Designing an antibody Fv against the PUA domain of a Pyrococcus pseudouridine synthase

The target is the PUA domain of the probable tRNA pseudouridine synthase B from Pyrococcus horikoshii. The binding site consists mostly of loops, with contributions from strands and a helix, and it mixes hydrophobic and charged side chains.

Target sequence: LPKIWIKDSAVAAVAHGANLTVPGIVKLNVGIKRGDLVAIMTLKDELVALGKAMMTSQEMMQRSKGIAVDVEKVFM

Starting Fv: VH: EVQLVESGGGLVQPGGSLRLSCAASGFTFSDYFMSWVRQAPGKGPEWVANINPEGDSTHYVDSVKGRFTISRDNAKNSLYLQMNSLRAEDTAVYYCARISDIDPYLDYWGQGTLVTVSS VL: DIQMTQSPSSLSASVGDRVTVTCRASEFVDHLLNWYQQKPGKAPKVLIYAADDLESGVPSRFSGSGSGTDFTLTISSLQPEDFATYYCQQMNYKSSTFGQGTKLEIK

Computed backbone of the complex, before any changes:
């Protein structure tokens, strides 16, 4: 699955099912399209959640705010 | 022109049921998250429920969980709210609203349909 | 549950005044904060979304600011048609909470 790595400060919120917003993103795979199933990862490469991308990879890199991933299933 | 038209409101006794409908036009309904929001007389709006474009993910305010069901029929461009076990505190104008995309907000609202729950 | 507290609950101001309304979230909501205007007998109408983005067609005298928990709606030069009740809202795809409203009276 395409991956999005998030800040330590965002992990707890996503682990409780909150949507991932752009400011929480540290790095991501290229080629993500809106609607893709994506994996949200800690910086230590631990799986936090799966969700639906609400933005493309380019939008996630270019925007300063907004919902990047609608979280669907939590693993932490 | 985006239009949302609610129907199905009325007077109902406590414990009764009512089904609200919302007819959507002027946009591709199946692409959008949708919401029900209610407003009791003299009060501010209260969010009731959200549904995703596919209709398979729903979320509710705690006070209506187990009693209300949001659903949609994308072939008919219609949104629904099934309300069971109605209580006096459910008395409100119920609005159908469209949720905007990656910056979620309610960009279009219907005119509302009144639900009165009274003995 | 996220609680949204607006302040003040009501205010009076004259045409031409600068008016400020605040909204505080009980939890961090990032920029997921919207402002709506409601006139009697009508549905609310969005003014500001994502904390500080102006909805198309809304006059530029309206502006929003803030992030996290503390947010402000500003009307830079109040007009007679701005008499209304204003609501903040935190919103994502899973839940939403509105503030209790601020009633703005002109004069």
């Amino acid at each position: 699955l395409p991956k999005i790595w998030i800040k330590d400060s965002a992990v707890a919120a996503v682990a409780h099912g909150a949507n991932l917003t752009v400011p929480g993103i540290v790095k991501l795979n290229v080629g993500i399209k809106r609607g893709d199933l994506v994996a949200i990862m800690t910086l230590k490469d631990e799986l936090v959640a799966l969700g639906k991308a609400m933005m493309t990879s380019q939008e996630m890199m270019q925007r300063s705010k907004g919902i990047a991933v609608d979280v669907e299933k939590v693993f932490m | 022109e985006v239009q949302l038209v609610e129907s199905g409101g009325g007077l109902v006794q406590p414990g009764g049921s009512l089904r609200l409908s919302c007819a959507a036009s002027g946009f591709t309904f199946s692409d959008y998250f949708m919401s029900w929001v209610r407003q009791a007389p003299g009060k501010g709006p209260e969010w009731v429920a959200n549904i995703n474009p596919e209709g398979d993910s729903t979320h509710y305010v705690d006070s209506v969980k187990g009693r209300f069901t949001i659903s949609r029929d994308n072939a008919k461009n219609s949104l629904y709210l099934q309300m069971n076990s109605l209580r006096a505190e459910d008395t409100a104008v119920y609005y159908c609203a469209r949720i905007s995309d990656i910056d979620p907000y309610l960009d279009y609202w219907g005119q509302g349909t009144l639900v009165t729950v009274s003995s | 549950d996220i609680q949204m507290t607006q302040s003040p609950s009501s205010l009076s101001a004259s045409v031409g005044d600068r008016v400020t309304v605040t909204c505080r979230a009980s939890e961090f909501v990032d920029h997921l904060l919207n402002w709506y205007q409601q006139k009697p007998g009508k549905a609310p109408k969005v003014l500001i979304y994502a904390a500080d983005d102006l909805e198309s067609g809304v006059p530029s005298r309206f502006s929003g600011s803030g992030s996290g928990t503390d947010f402000t709606l500003t009307i830079s030069s109040l007009q007679p048609e701005d008499f209304a009740t204003y609501y903040c809202q935190q919103m994502n795809y899973k839940s939403s909470t509105f503030g209790q409203g601020t009633k703005l009276e002109i004069k």

All structures and outcomes here come from computation rather than experiment. Binder residues carry H: for the heavy chain or L: for the light chain, and residues without a prefix belong to the target. Numbering is sequential along each chain and follows no antibody scheme.

1. The first mutant is L:N92D+L:Y93L, in CDR-L3. L:Asn92 only grazes Asn19 and Ile67, while L:Tyr93 rests against Met54, Ile67 and Asp70. Set against the starting design, this mutant has superior predicted binding and becomes the current lead. L:Asp92 settles against Asn19, and L:Leu93 keeps the tyrosine's partners. An aromatic ring seems unnecessary here, though either mutation could account for the gain.

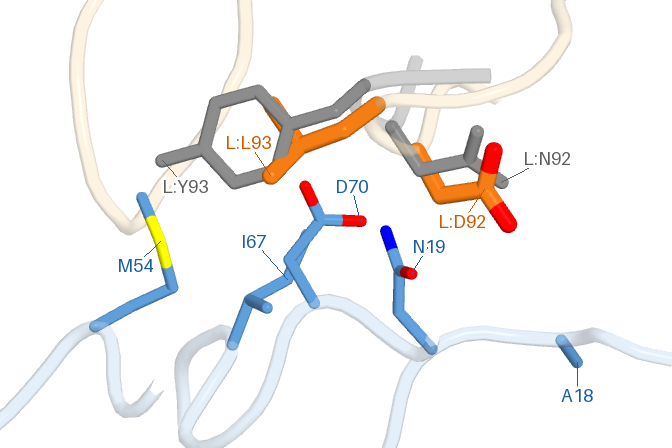
L:N92D+L:Y93L near Asn19, Met54, Ile67 and Asp70, with old side chains in gray, new ones in orange and target residues in blue. Dashes in these pictures mark polar contacts in a single prediction; only those that persist from model to model count as bonds in the text.

2. In L:D30L+L:L32I+L:D92Q, the CDR-L1 residues replaced are L:Asp30, which hydrogen-bonds to Thr21 and touches Pro23, and L:Leu32, which lies against Thr21 and Ile67. L:Asp92 contacts Asn19. With these mutations, the modelled complex seems far more loosely bound. No reliable pose emerges, but leucine cannot supply the side-chain hydrogen bond to Thr21, which may be part of the cost.

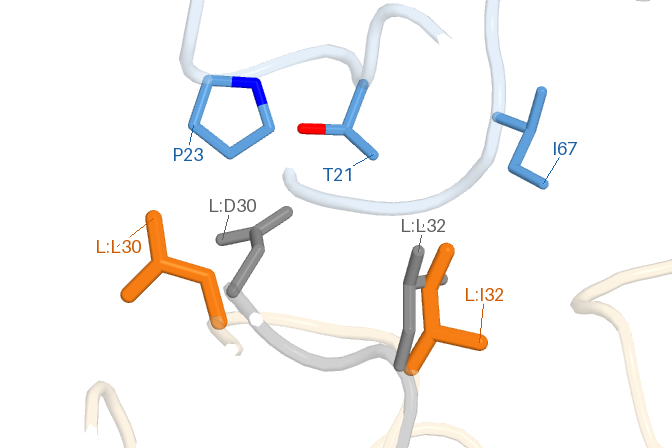
L:D30L and L:L32I overlaid on the earlier pose, beside Thr21, Pro23 and Ile67.

3. H:F33M+L:L93W changes H:Phe33 in CDR-H1, which leans on Met54, and L:Leu93, which meets Met54, Ile67 and Asp70. This binder is predicted to bind much more weakly than the current lead, and it cannot be placed with confidence. Tryptophan may be too bulky for a spot that accepts tyrosine or leucine, or Met54 may miss the phenylalanine ring.

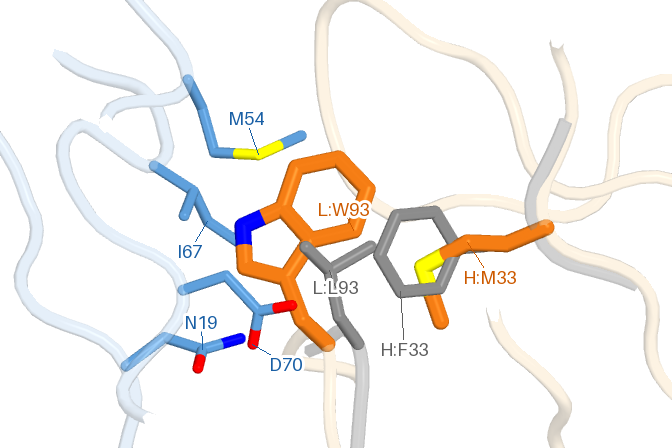
H:F33M+L:L93W overlaid on the earlier pose, with Met54, Ile67 and Asp70.

4. Next is H:I102V+L:E55Q. H:Ile102 in CDR-H3 touches Met54, Met55 and Arg63 and shares a main-chain hydrogen bond with Ile67, while L:Glu55 in CDR-L2 has no lasting target contact. The mutations boost predicted affinity, and both are carried forward. H:Val102 keeps the methionine contacts and the hydrogen bond but no longer reaches Arg63, and L:Gln55 finds no steady partner. These contacts do not explain the gain.

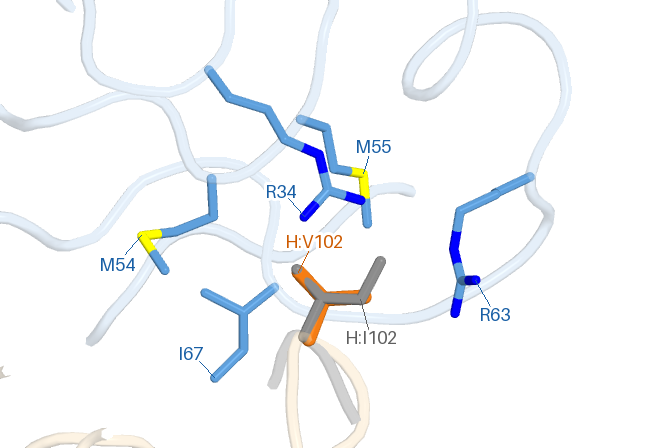
H:I102V among Met54, Met55, Arg63 and Ile67.

5. H:D103T+L:D30Y+L:D52P replaces three aspartates. H:Asp103 in CDR-H3 forms a salt bridge with Arg63, L:Asp52 in CDR-L2 forms one with Lys65, and L:Asp30 engages Thr21 and Pro23. Compared with the current lead, its computed binding is far inferior. The Fv adopts a different pose, with H:Thr103 hydrogen-bonding to the backbone of Leu28, L:Tyr30 to that of Ser64, and L:Pro52 making no steady contact. The aspartates probably help to set the original orientation.

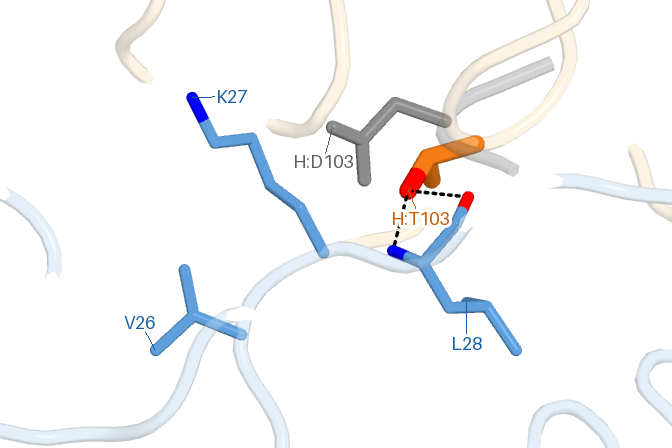
H:D103T near Val26, Lys27 and Leu28, with the earlier binder overlaid on the mutant's pose.

6. H:D103G+L:D52K again changes the aspartates paired with Arg63 and Lys65. With these mutations, the complex seems much more loosely bound in the prediction, and its geometry is uncertain. Glycine offers Arg63 no charge, and a lysine could repel Lys65, so poorer charge matching is a likely cause.

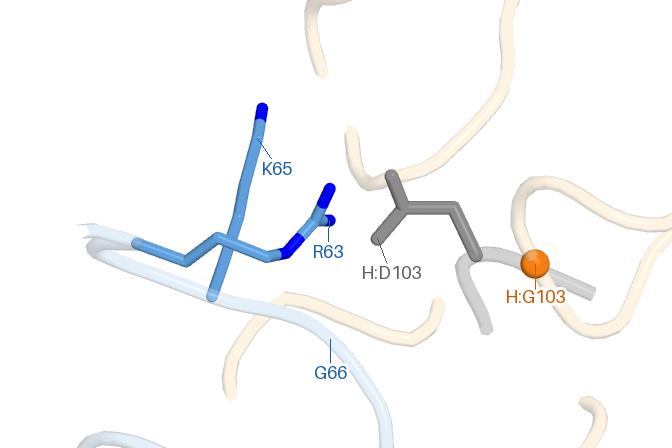
H:D103G overlaid on the earlier pose, beside Arg63, Lys65 and Gly66.

7. L:D52Y+L:K94V alters L:Asp52, a partner of Lys65, and L:Lys94 in CDR-L3. The latter touches Gly17, Asn19 and Val71, pairs with Asp70 and hydrogen-bonds to the Val71 backbone. This binder is expected to bind far more weakly than the current lead. There is no dependable pose to inspect, but valine lacks lysine's reach and amino group, and tyrosine cannot form a salt bridge. Either loss could matter.

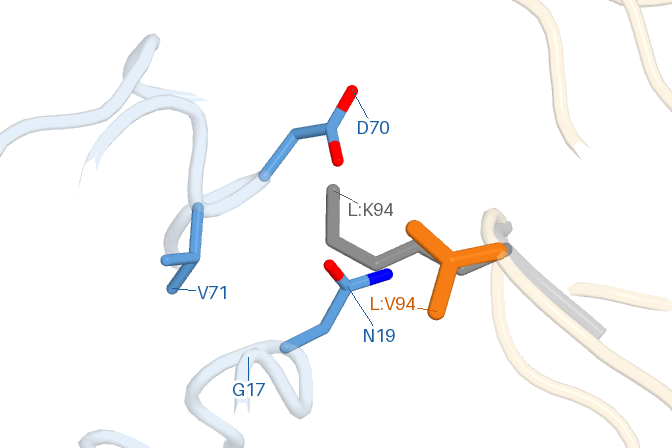
L:K94V overlaid on the earlier pose, with Gly17, Asn19, Asp70 and Val71.

8. H:D103E+L:D30S lengthens the acid paired with Arg63 and shortens the side chain that meets Thr21 and Pro23. The mutations compromise predicted affinity. H:Glu103 retains the salt bridge and also touches Lys65, whereas L:Ser30 only brushes Thr21 and Pro23. L:Lys94 also loses its packing against Gly17 and Val71. The missing Thr21 hydrogen bond is a plausible cause, and keeping the acid may be why the drop is smaller than in the preceding H:Asp103 mutants.

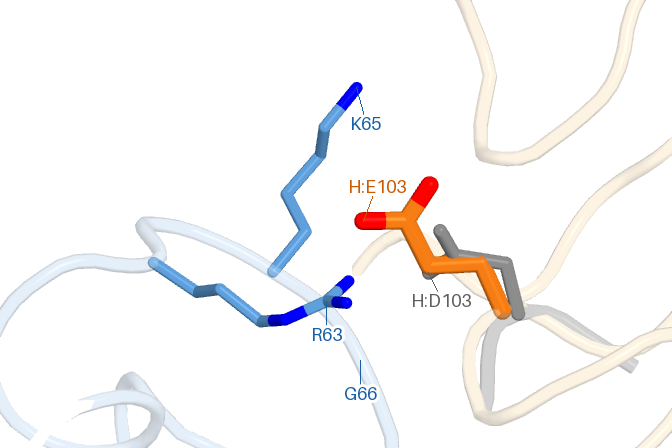
H:D103E beside Arg63, Lys65 and Gly66.

9. H:D103A+L:L32P replaces the partner of Arg63 and the leucine lying across Thr21 and Ile67. Set against the current lead, the mutant shows greatly inferior predicted binding, with no trustworthy pose. Alanine cannot pair with arginine, and proline may distort CDR-L1 while offering less hydrophobic surface.

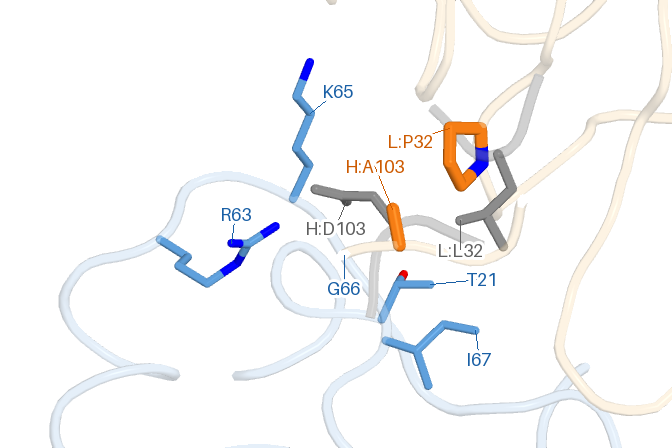
H:D103A+L:L32P overlaid on the earlier pose, near Thr21, Arg63 and Ile67.

10. H:P104L+L:D30E changes H:Pro104 in CDR-H3, which sits on Ile67, and L:Asp30, which meets Thr21 and Pro23. With this pair, the modelled complex seems far more loosely bound. H:Leu104 still contacts Ile67, and L:Glu30 still hydrogen-bonds to Thr21. However, L:Leu32 loses its packing with Thr21, L:Asp92 with Asn19, and L:Leu93 with Ile67. The longer side chains may keep their own contacts by pushing their neighbours off the target.

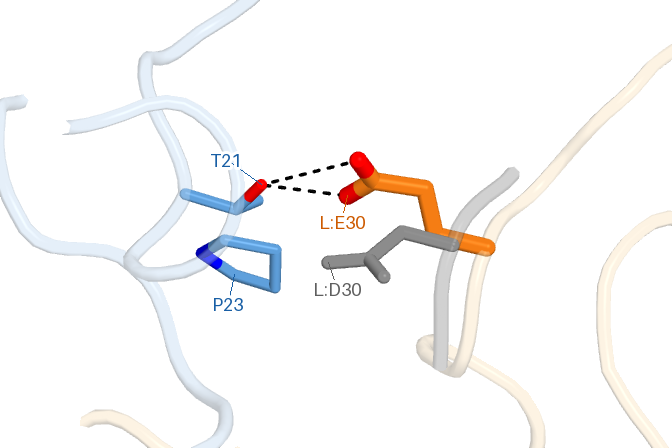
L:D30E beside Thr21 and Pro23.

11. L:D92Y+L:K94H puts rings into CDR-L3, where L:Asp92 touches Asn19 and L:Lys94 reaches Gly17, Asn19, Asp70 and Val71. This binder is computed to bind much more weakly than the current lead, and its placement is unresolved. Histidine, being shorter and mostly neutral, probably cannot stand in for lysine, and tyrosine may crowd Asn19.

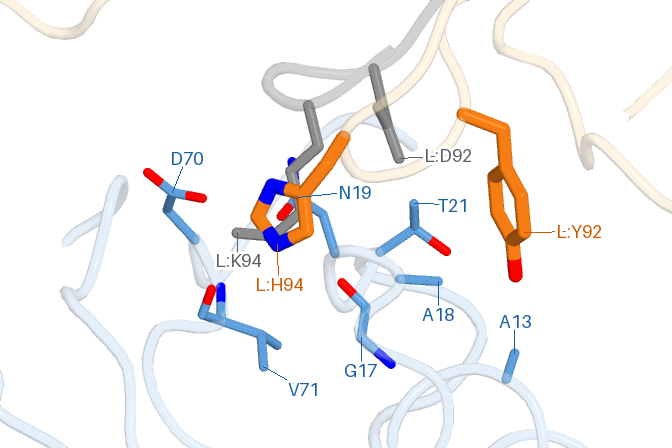
L:D92Y+L:K94H overlaid on the earlier pose, near Gly17, Asn19, Asp70 and Val71.

12. H:Y105R+L:M91L+L:S96G changes H:Tyr105 in CDR-H3 and L:Met91 and L:Ser96 in CDR-L3, none of which steadily touches the target. The mutations boost predicted affinity, and all three join the current lead. The new residues also lack steady contacts, but the interface shifts. L:Asp30 now packs against Thr21, and L:Lys94 hydrogen-bonds to Asn19 and the Gly17 backbone, giving up its Gly17 packing and Asp70 salt bridge. L:Asp92 eases away from Asn19. An indirect effect on loop shape seems likely, though no single mutation can be credited.

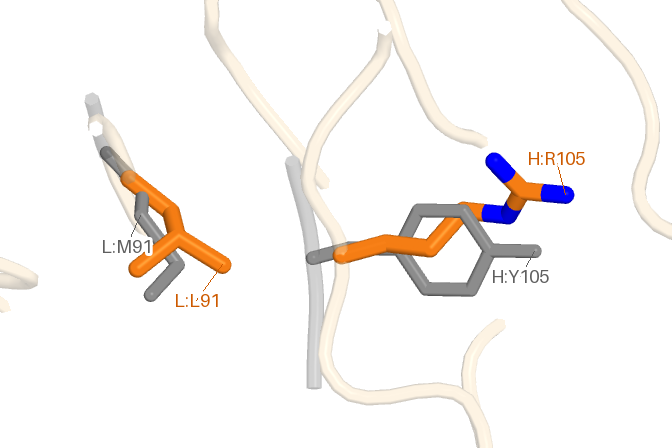
H:Y105R and L:M91L, with no target residue near enough to be drawn.

13. H:D101Y+L:D30W+L:L32R replaces H:Asp101, the CDR-H3 salt-bridge partner of Arg34, along with L:Asp30 at Thr21 and Pro23 and L:Leu32 at Thr21 and Ile67. Against the current lead, its predicted binding is far inferior. H:Tyr101 lies on Met54, which H:Val102 no longer touches. L:Trp30 meets Ala13 and Pro23, and L:Arg32 keeps the leucine's partners. The new packing apparently cannot make up for the lost Arg34 salt bridge and Thr21 hydrogen bond.

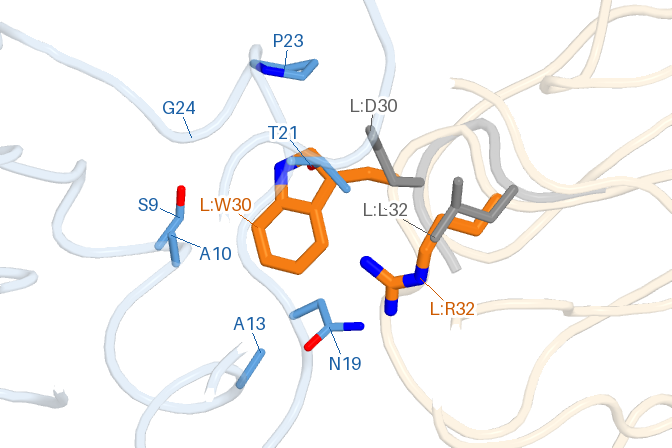
L:D30W and L:L32R near Ala13, Thr21 and Pro23.

14. L:D53N+L:D92N turns two acids into amides. L:Asp53 in CDR-L2 forms a salt bridge with Lys65, while L:Asp92 now only skims Asn19 and Ile67. With these mutations, the computed complex seems more loosely bound. L:Asn53 holds Lys65 through a hydrogen bond, and L:Asn92 stays as marginal as the aspartate. The lost charge pairing is the likelier cause, although it is not tested alone.

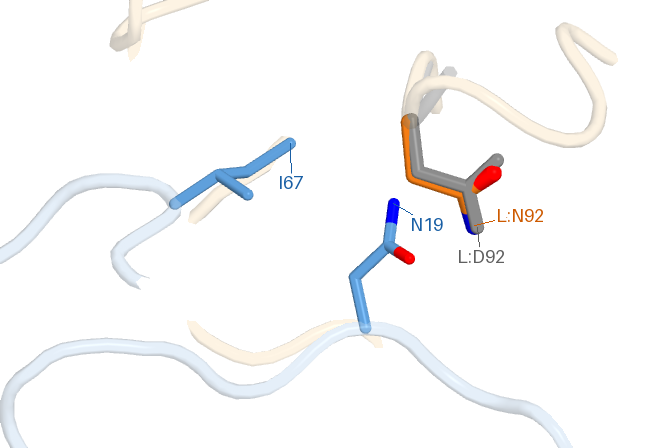
L:D92N beside Asn19 and Ile67.

15. L:L32I+L:D53G changes the leucine spanning Thr21 and Ile67 and an aspartate paired with Lys65. This binder is predicted to bind far more weakly than the current lead. L:Ile32 keeps Thr21 but loses Ile67, and L:Gly53 hardly reaches Lys65. Branching closer to the backbone may suit this spot poorly, adding to the cost of the missing salt bridge.

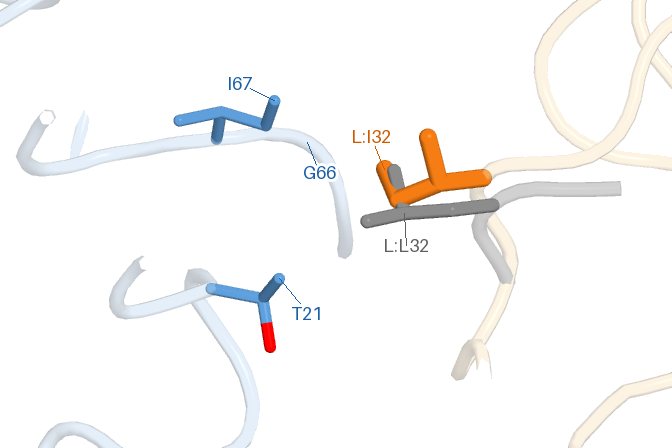
L:L32I with Thr21, Gly66 and Ile67.

16. H:V102G+H:P104T lies within CDR-H3. H:Val102 rests on Met54 and Met55 and shares a backbone hydrogen bond with Ile67, which H:Pro104 also touches. The mutations severely compromise predicted affinity. H:Thr104 stays on Ile67, but H:Gly102 trades the valine's contacts for a backbone hydrogen bond to Arg63, and H:Asp103 loses its salt bridge. Less hydrophobic contact and a more flexible loop probably both contribute.

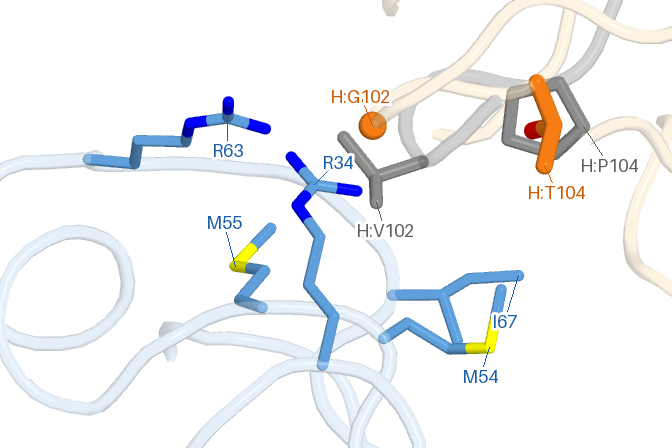
H:V102G+H:P104T among Met54, Met55, Arg63 and Ile67.

17. H:V102G+L:L93Y replaces the same valine at Met54, Met55 and Ile67, and restores tyrosine where L:Leu93 meets Met54, Ile67 and Asp70. Set against the current lead, its computed binding is far inferior, and no convincing pose is found. Tyrosine fits in the starting design, while both H:Gly102 mutants fare badly, so the glycine is the stronger suspect.

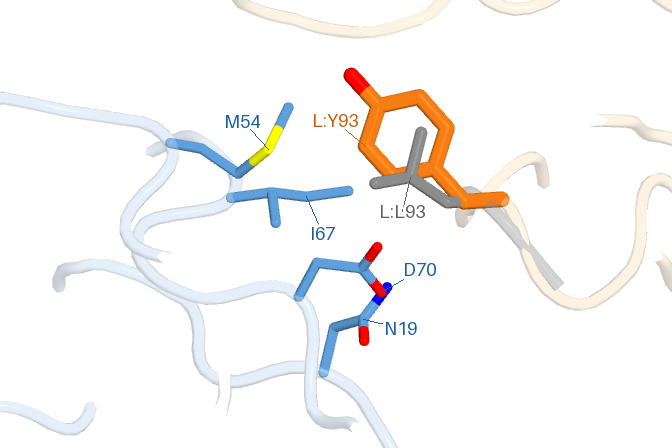
L:L93Y overlaid on the earlier pose, near Met54, Ile67 and Asp70.

The best design overall is mutant 12, which carries H:I102V+H:Y105R+L:E55Q+L:M91L+L:N92D+L:Y93L+L:S96G. It is predicted to bind far better than the starting Fv, and its interface is modelled with confidence.

Final sequence: VH: EVQLVESGGGLVQPGGSLRLSCAASGFTFSDYFMSWVRQAPGKGPEWVANINPEGDSTHYVDSVKGRFTISRDNAKNSLYLQMNSLRAEDTAVYYCARISDVDPRLDYWGQGTLVTVSS VL: DIQMTQSPSSLSASVGDRVTVTCRASEFVDHLLNWYQQKPGKAPKVLIYAADDLQSGVPSRFSGSGSGTDFTLTISSLQPEDFATYYCQQLDLKSGTFGQGTKLEIK

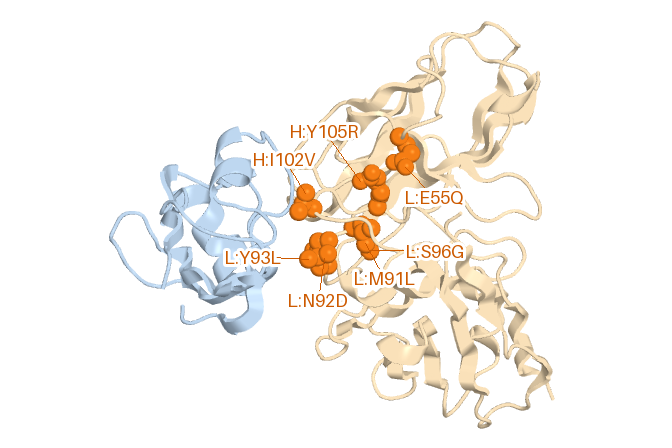
The whole final complex, with the target in pale blue, the binder in pale orange and side chains that differ from the start as orange spheres.

For this target, the predictions favor a closely fitted hydrophobic centre over Met54, Met55 and Ile67. It is supplied by the ring of H:Phe33 and the modest aliphatic side chains of H:Val102, H:Pro104, L:Leu32 and L:Leu93, with a backbone hydrogen bond between H:Val102 and Ile67.

Around that centre, they favor acids facing the basic residues: H:Asp101 at Arg34, H:Asp103 at Arg63, and L:Asp52 and L:Asp53 at Lys65, which L:His31 and L:Ala50 also contact. The polar edge is served by L:Asp30, a short hydrogen-bond acceptor for Thr21, and L:Lys94, a long donor that reaches Gly17, Asn19 and Val71.

Because every mutant combines mutations, these preferences for single positions are inferences. Taken together, the predictions argue against removing the acids that form salt bridges, adding bulky rings at contact positions, or putting glycine or proline in place of contacting side chains. They favor keeping those anchors and refining the fit through modest trimming and changes at neighbouring loop positions.